# Reading substitutions in a nanobody against a bacterial ferredoxin

The target is the ferredoxin subunit of a bacterial non-heme iron oxygenase.

Target sequence: MEDFERVAAKEDLPPGESLLVELDGIRIAVFNLDGEFYAIEDVCTHDGGPLVEGQILDGGQVECPRHGARFDIRTGEALSMPAFEPTPSYEVQVEDGDIYVEKPF

Starting nanobody, numbered sequentially along its chain: EVQLVESGGGLVQTGDSLRLSCAASGSTFDVDIWAWFRQAPGKQRELVARVLNSGIIFYADFAKVRFTISRDTAKQTVYLQMSSLRPEDTAVYYCAVQAPGLKYWGQGTQVTVSS

Modelled complex:
Amino acid sequence: MEDFERVAAKEDLPPGESLLVELDGIRIAVFNLDGEFYAIEDVCTHDGGPLVEGQILDGGQVECPRHGARFDIRTGEALSMPAFEPTPSYEVQVEDGDIYVEKPF
Amino acid sequence: EVQLVESGGGLVQTGDSLRLSCAASGSTFDVDIWAWFRQAPGKQRELVARVLNSGIIFYADFAKVRFTISRDTAKQTVYLQMSSLRPEDTAVYYCAVQAPGLKYWGQGTQVTVSS
């Protein structure tokens, strides 16, 4: 856990929901997908817009609210135009009921 | 494995400009983020600017007007152009790169701005 930071209690991020955190000046969206937690940077690689307010779609995707680019929540991969480059992803661990996210730096 | 070497630091006067360089050696194919950080004496290290592999750029609030990050992918080099320098910009400036599970830091280059 030395390269991880506690961001929330597990109970504060229910399945199907997301949470915005900031680590090292970087905005990171943390998602609970059916009890498993994932983190990608809160940035659409098409235009720099936020992803955390986007619609979470079936299959673990988030849709950017600006132009509808879809990203894989688990990996940050761009799944539809207008984005074609991934957004950075970060490791997540749950320890003793708390969510920890890999520090970006 | 990546190694980062910063250069371009030094002693300058208030109002001066400096251009910092960070040259990477090794494979940078999977790097997602190229960043500059700084650490003033007695303070925590803080983000100055970063550029994603996609080309999207972010600046800390204090840097938005006076600093410009850029990247030369052919040379595997990232730059920080600093202008209108102030004594509070005095710090060691570090280059850093990030990929999932991997982080690399340079040794730092000292910037000292006298009043």
């Amino acid at each position: 856990m030395e390269d991880f930071e506690r961001v929330a209690a597990k109970e504060d991020l229910p399945p199907g929901e997301s949470l915005l955190v900031e680590l090292d000046g970087i905005r990171i969206a943390v998602f609970n997908l059916d009890g498993e937690f994932y983190a990608i940077e809160d940035v659409c690689t098409h235009d720099g817009g936020p992803l955390v307010e986007g619609q979470i779609l079936d299959g673990g995707q988030v849709e950017c609210p600006r132009h509808g680019a879809r990203f894989d929540i688990r990996t940050g991969e761009a799944l539809s135009m207008p984005a074609f480059e991934p957004t950075p992803s970060y490791e997540v661990q749950v320890e003793d009921g708390d969510i920890y996210v890999e520090k970006p730096f | 494995e990546v190694q980062l070497v910063e250069s371009g630091g030094g002693l300058v006067q208030t109002g001066d400009s400096l251009r910092l360089s960070c040259a990477a050696s090794g494979s940078t194919f999977d790097v997602d983020i190229w960043a500059w950080f700084r650490q003033a004496p007695g303070k925590q290290r803080e983000l100055v600017a970063r550029v994603l592999n996609s080309g999207i750029i972010f600046y800390a609030d204090f840097a938005k007007v006076r600093f410009t990050i850029s990247r030369d992918t052919a040379k595997q080099t990232v730059y920080l152009q600093m202008s209108s320098l102030r004594p509070e910009d005095t710090a060691v400036y570090y280059c850093a790169v990030q990929a999932p599970g991997l982080k690399y830091w340079g040794q730092g280059t000292q910037v000292t701005v006298s009043s």

All structures and changes in binding described here are predictions, not measurements.

## Variant 1

Problem: The starting design is the baseline. Binder Ile56, in CDR2, rests against target Thr45 and Gly48. What does I56G do?

Solution: Computed binding goes down, and the baseline stays. Glycine keeps no stable contact, so the isoleucine side chain probably supplies useful packing against this target loop.

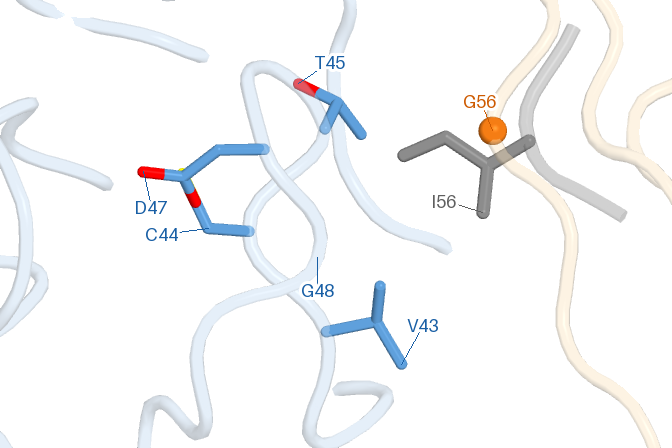
I56G near target Val43, Thr45, Asp47 and Gly48, with the old side chain gray, the new one orange and target residues blue. Here and below, any dashes link polar atoms that lie close in one sampled model; the description keeps to bonds found in a majority of the models.

## Variant 2

Problem: Binder Ala35, in CDR1, touches target Phe105. How does A35G fare?

Solution: It lowers computed binding and is dropped. The complex cannot be placed reliably. Losing the methyl group may leave a gap beside the aromatic ring or loosen the binder's backbone.

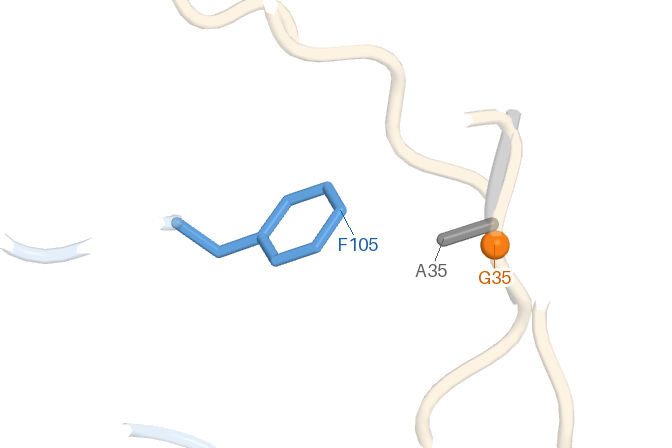
A35G beside target Phe105.

## Variant 3

Problem: In the binder's CDR3, Gln98 lies against target Pro104 and Phe105, while the Gly101 backbone hydrogen-bonds to target Glu102. What follows from Q98I with G101D?

Solution: Computed binding goes down sharply, and neither is kept. No dependable structure emerges. Aspartate might repel target Glu102 or restrict the loop, but its effect cannot be separated from isoleucine's.

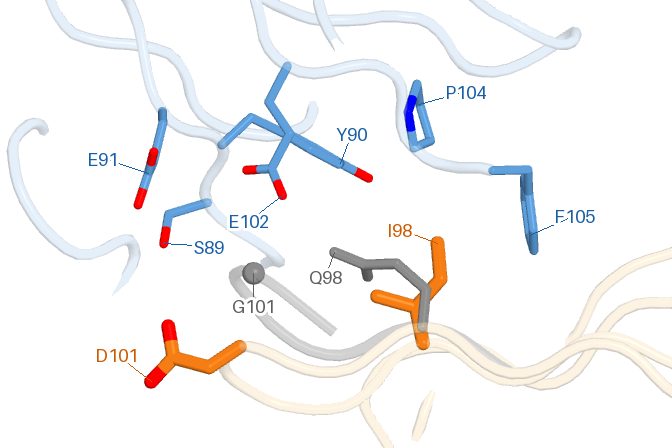
Q98I and G101D near target Tyr90, Glu102, Pro104 and Phe105.

## Variant 4

Problem: Binder Asn53, in CDR2, only grazes target Glu85. What is the effect of N53K?

Solution: Computed binding holds about level, so the baseline stands. Lysine forms a salt bridge with target Glu85 and the binder's CDR3 gains polar contacts, but binder Leu52 leaves target Pro88. The gains and the loss may cancel.

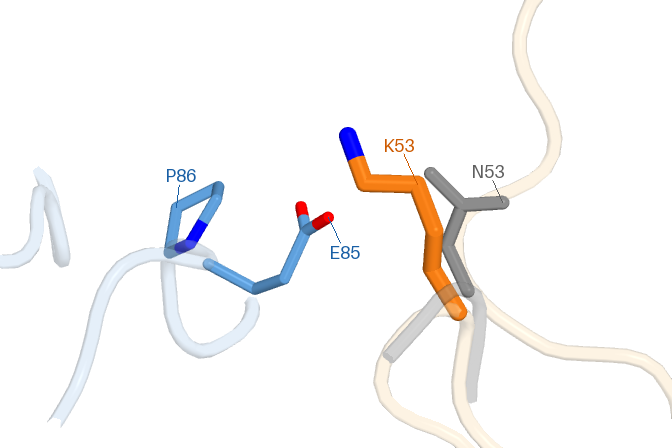
N53K beside target Glu85 and Pro86.

## Variant 5

Problem: Binder Ala35 touches target Phe105, and binder Ser54, in CDR2, meets target Thr45 and Glu85. What happens with A35G plus S54T?

Solution: Computed binding goes down steeply, and the pair is discarded. The binding mode is uncertain. The drop exceeds that of A35G alone, hinting that branched threonine adds a cost in this background.

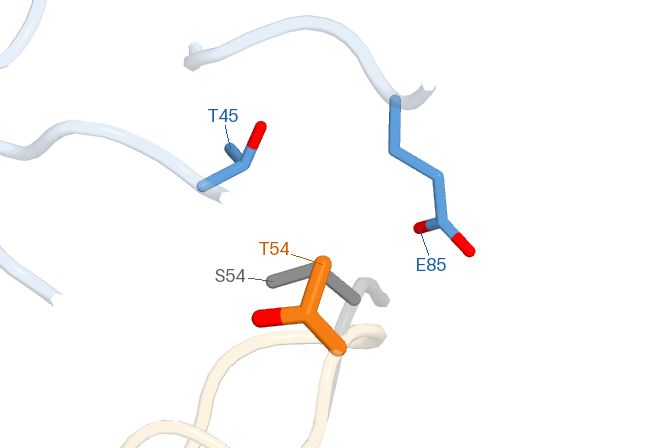
S54T near target Thr45 and Glu85.

## Variant 6

Problem: Binder Ser54 sits against target Thr45 and Glu85, and binder Gln98 against target Pro104 and Phe105. How do S54K and Q98M fare together?

Solution: Far down goes computed binding, and both are dropped. With no trustworthy placement, the cause is unclear. Lysine could complement target Glu85 in charge, but may be too long for this spot.

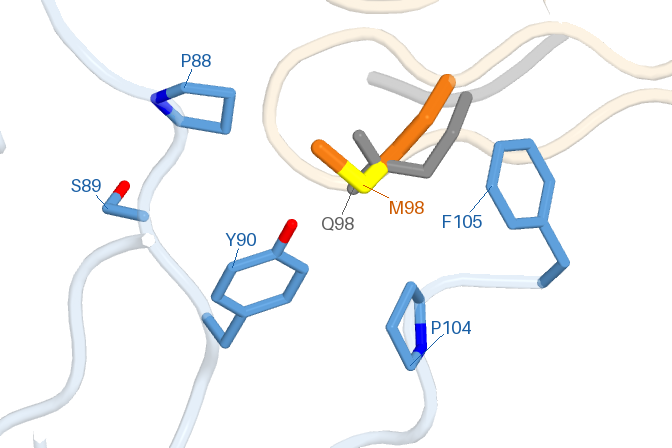
Q98M near target Pro88, Tyr90, Pro104 and Phe105.

## Variant 7

Problem: In the binder's CDR3, Pro100 skims target Ser89 and Glu102. Binder Lys103 hydrogen-bonds to the backbone of target Lys103 and lies along target Pro104 and Phe105. What do P100Q and K103R do?

Solution: Computed binding is essentially unchanged, as is the baseline. Binder Gln100 finds no lasting contact, and binder Leu52 loses target Pro88. Arginine keeps lysine's contacts, adding a salt bridge to target Glu102 and a hydrogen bond to the target's Pro104 backbone. Either long, positive side chain seems to fit.

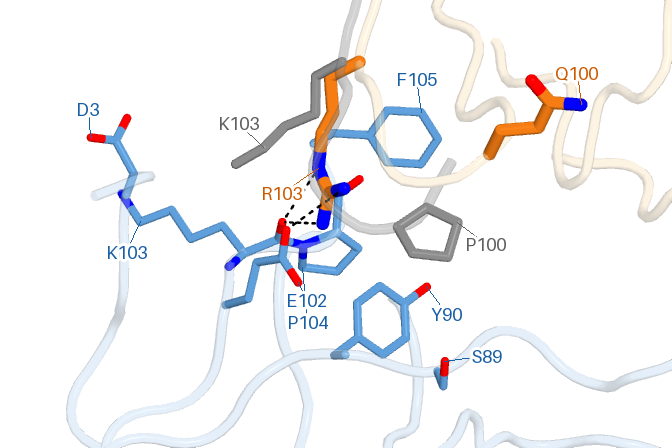
K103R and P100Q near target Ser89, Glu102, Lys103, Pro104 and Phe105.

## Variant 8

Problem: Binder Asp32, in CDR1, leans on target Pro88, and binder Ser54 on target Thr45 and Glu85. What comes of D32Q with S54A?

Solution: Computed binding goes up, and this variant becomes the baseline. Both positions keep their packing, and glutamine adds a hydrogen bond to the backbone of target Ser89. That bond, or shedding a negative charge near an acidic target, may help, though alanine could also contribute.

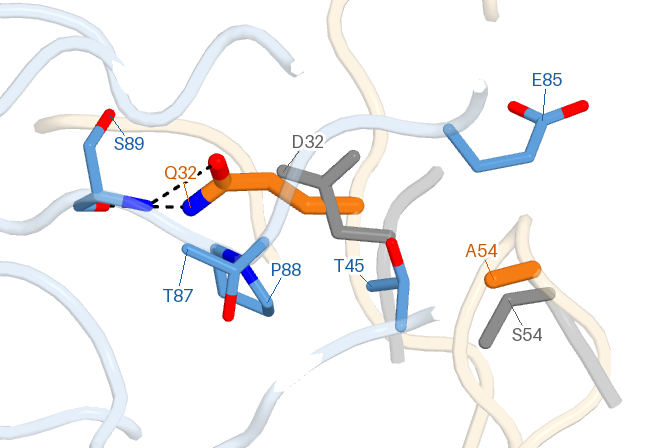
S54A and D32Q near target Thr45, Glu85, Pro88 and Ser89.

## Variant 9

Problem: Binder Gln98 now hydrogen-bonds to target Glu102 and touches target Pro104 and Phe105. What does Q98A do?

Solution: Computed binding stays about the same, and the baseline retains glutamine. Alanine touches only target Phe105, and binder Lys103 loses its hydrogen bond to that residue's backbone. Glutamine's extra contacts apparently add little.

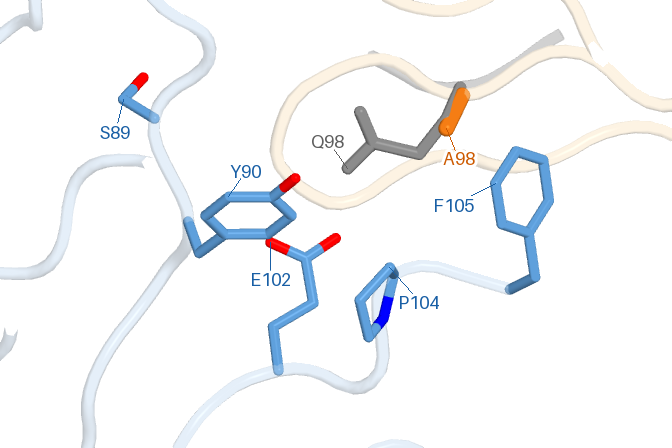
Q98A near target Glu102, Pro104 and Phe105.

## Variant 10

Problem: Binder Ile56 touches target Thr45. Binder Lys103 now forms a salt bridge with target Asp3, hydrogen-bonds to the backbone of target Lys103 and Phe105, and rests on the latter. How do I56V and K103L fare?

Solution: The pair sends computed binding far down and is dropped. The model cannot settle on an arrangement. Leucine lacks lysine's charge and hydrogen-bond donor, a plausible cause, although the shorter valine may also cost packing.

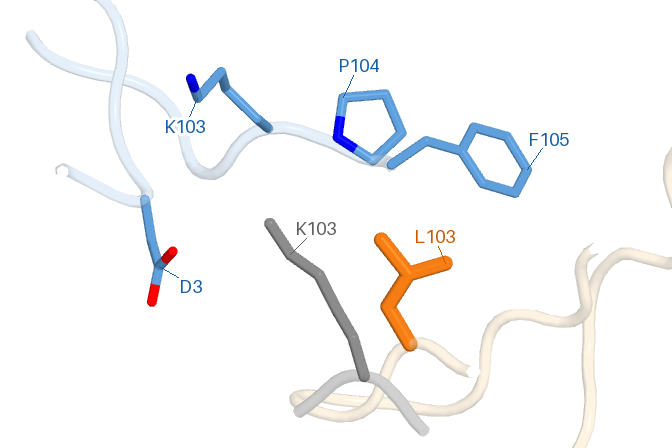
K103L near target Asp3, Lys103, Pro104 and Phe105.

## Variant 11

Problem: Binder Leu52, in CDR2, contacts target Pro88, while binder Gln98 meets target Glu102, Pro104 and Phe105. What follows from L52F with Q98Y?

Solution: Computed binding goes down, so neither is kept. Phenylalanine extends to target Glu41 and Val43. Tyrosine touches target Pro88, Tyr90 and Phe105 and bonds to the target's Ser89 backbone. However, binder Gln32 and Gly101 lose their hydrogen bonds, and binder Ile33 leaves target Phe105. The larger rings may displace their neighbors.

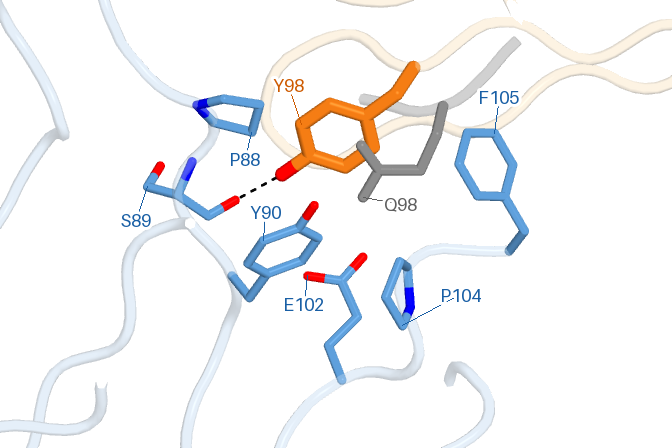
Q98Y near target Pro88, Ser89, Tyr90 and Phe105.

## Variant 12

Problem: Binder Leu52 rests on target Pro88. Binder Phe58, in CDR2, brushes target Glu41 and Val43, while binder Pro100 and Leu102, in CDR3, both graze target Glu102. What do L52D, F58Y, P100L and L102Y do together?

Solution: Computed binding goes down heavily, and all are discarded. None of the new residues makes more than a glancing contact. Despite some new packing elsewhere, binder Gln32 loses target Pro88 and Ser89, and binder Arg50 loses target Ile26. Replacing nonpolar leucine with aspartate near target Pro88 is a likely but unproven cause.

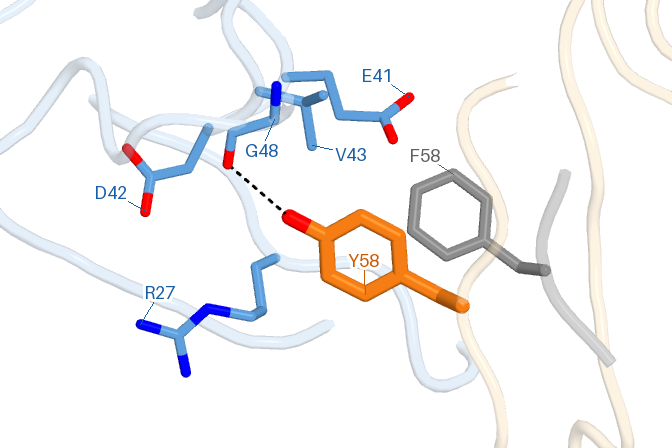
F58Y near target Arg27, Glu41 and Val43.

## Variant 13

Problem: Binder Ile33, in CDR1, touches target Pro88 and Phe105, and binder Lys103 links target Asp3 with the target's chain end. What results from I33R with K103S?

Solution: There is a large fall in computed binding, and the baseline stays. The complex is poorly defined. Arginine would put charge between nonpolar rings, and serine is probably too short for lysine's partners. Either could be responsible.

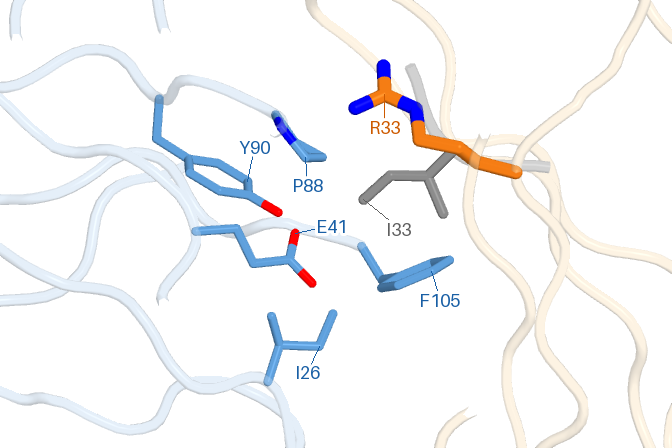
I33R near target Ile26, Pro88, Tyr90 and Phe105.

## Variant 14

Problem: Binder Ile33, Ala96 (CDR3) and Lys103 all contact target Phe105, while binder Phe58 skims target Glu41 and Val43. How do I33Y, F58K, A96Y and K103Q fare together?

Solution: Computed binding goes down a long way, and none is retained. No reliable structure is available to explain it. The tyrosines may crowd target Phe105, and glutamine cannot form lysine's salt bridge.

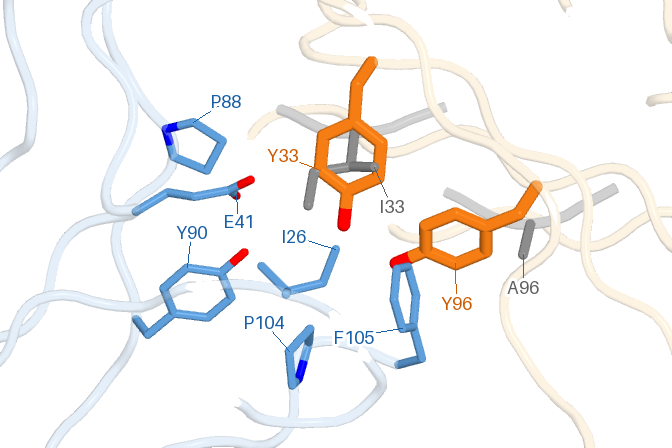
I33Y and A96Y near target Pro88, Tyr90, Pro104 and Phe105.

## Variant 15

Problem: Binder Ala96 touches target Phe105, and binder Pro100 brushes target Ser89, Glu91 and Glu102. What do A96S and P100T do?

Solution: They drive computed binding far down and are dropped. Serine still meets target Phe105, but threonine has no stable partner. Some packing appears elsewhere, while binder Gln32 loses its contacts and binder Gln98 leaves target Pro104. A hydroxyl may suit this nonpolar spot poorly, though threonine could share the blame.

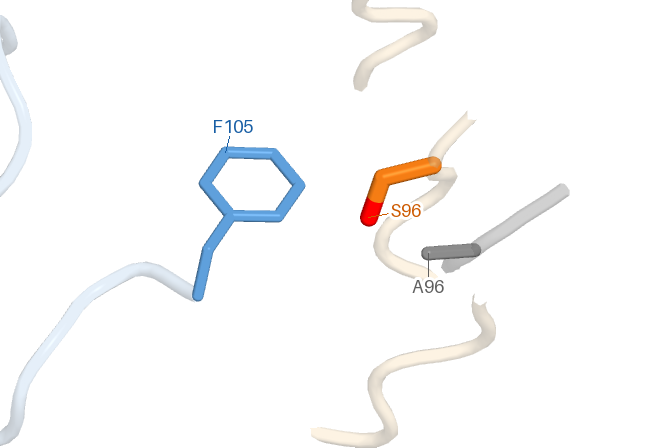
A96S beside target Phe105.

## Variant 16

Problem: Binder Ala54 sits against target Thr45 and Glu85, and binder Val97, in CDR3, hardly reaches target Phe105. What happens with A54M plus V97I?

Solution: Computed binding goes down, leaving the baseline in place. Methionine keeps target Glu85 but loses Thr45, and isoleucine remains peripheral. The binder's CDR3 also loses some hold on target Pro104 and Phe105. Together with the threonine and lysine variants, this suggests limited room at binder position 54, though none tests it alone.

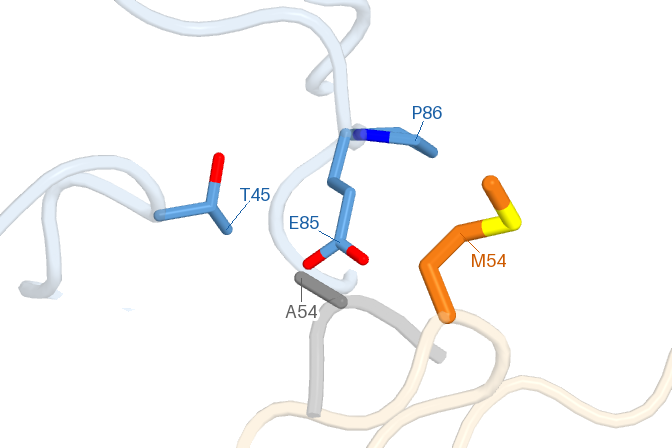
A54M near target Thr45, Glu85 and Pro86.

## Variant 17

Problem: Binder Gln32 touches target Pro88 and bonds to the target's Ser89 backbone. Binder Lys103 engages target Asp3, Lys103 and Phe105. What is the effect of Q32L with K103W?

Solution: Computed binding goes down drastically, and both are discarded. The binder's position is unresolved. Leucine cannot make glutamine's hydrogen bond, and tryptophan is bulky and neutral. Every variant removing the charge at binder position 103 has fallen steeply, though always with other substitutions present.

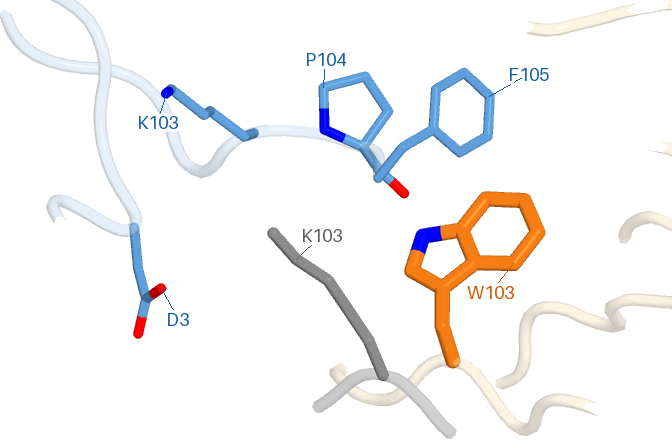
K103W near target Asp3, Lys103, Pro104 and Phe105.

## Variant 18

Problem: Binder Ala96 lies against target Phe105. How does A96V fare?

Solution: Computed binding goes up, making this the baseline. Valine keeps the contact, while binder Gln98 and Trp105 lose theirs with the same ring. The contacts alone do not explain the gain. Valine may fill the space more snugly while staying compact and nonpolar.

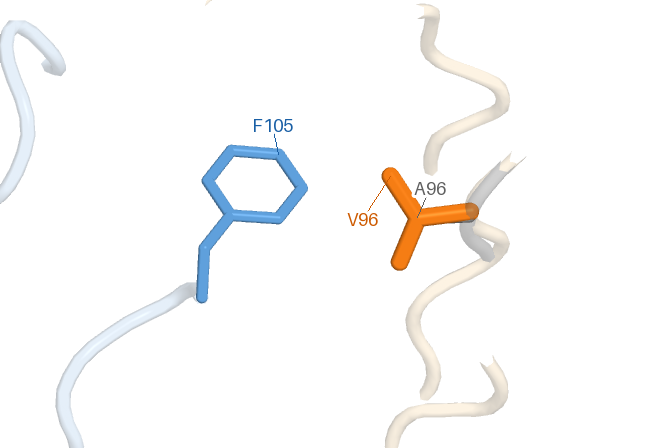
A96V beside target Phe105.

## Variant 19

Problem: Binder Phe29 and Val31, in CDR1, have no lasting target contacts. Binder Phe58 grazes target Glu41 and Val43, and binder Val96 touches target Phe105. What do F29S, V31I, F58R and V96A do together?

Solution: Up goes computed binding, and all are carried forward. Binder Ser29 and Ile31 stay clear of the target, and binder Ala96 still meets target Phe105. Arginine forms a salt bridge with target Glu22, bonds to the target's Gly25 backbone and lies against target Arg27 despite their like charges.

Binder Phe37, Leu47 and Ile56 gain packing on target Asp24, Gly25 and Asp47, respectively, while binder Gln32 and Gly101 lose hydrogen bonds and binder Gln98 leaves target Pro104. Arginine is a plausible source of the gain, but it is not tested alone.

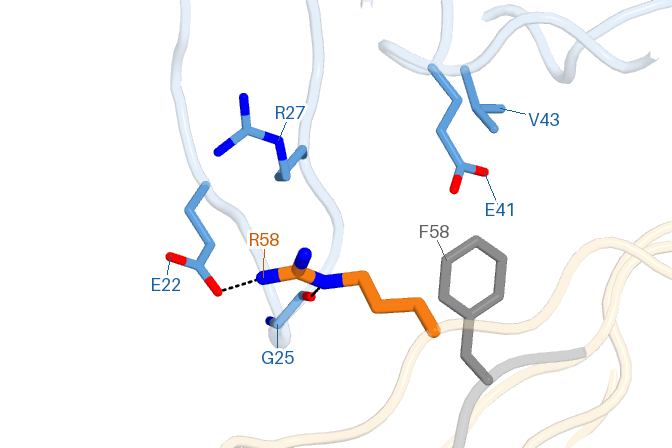
F58R near target Glu22, Gly25, Arg27, Glu41 and Val43.

## What this target wants

Variant 19 is the best design overall, with a confidently modelled interface and computed binding far above the start. It carries F29S, V31I, D32Q, S54A and F58R.

Final sequence: EVQLVESGGGLVQTGDSLRLSCAASGSTSDIQIWAWFRQAPGKQRELVARVLNAGIIRYADFAKVRFTISRDTAKQTVYLQMSSLRPEDTAVYYCAVQAPGLKYWGQGTQVTVSS

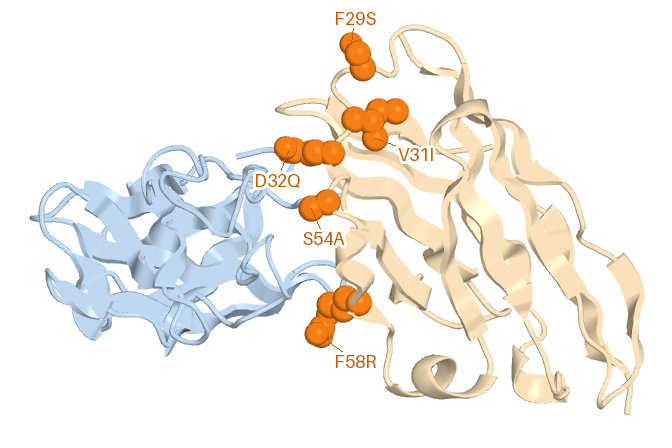
The final complex, with the target pale blue, the binder pale orange and side chains that differ from the start shown as orange spheres.

The predictions favor a nonpolar pocket around target Phe105, built from binder Ile33, Ala35, Phe37, Ala96 and Trp105. Alanine or valine suits binder position 96, while position 98 tolerates glutamine or alanine. Binder Gln32, Ile33 and Leu52 cover target Pro88, and a small residue at binder position 54, together with Ile56, fits against target Thr45.

Around this packing, the predictions favor long, positive binder side chains facing target acids: Arg50 at Glu41, Arg58 at Glu22, and lysine or arginine at position 103 near Asp3 or Glu102. An added salt bridge is not always enough, as N53K shows.

The clearest substitutions to avoid are glycines at binder positions 35 and 56. On the less certain evidence of combined substitutions, the predictions also disfavor a neutral residue at binder position 103, bulk at 54, large or polar replacements at 33 and 96, and aspartate at 52 or 101.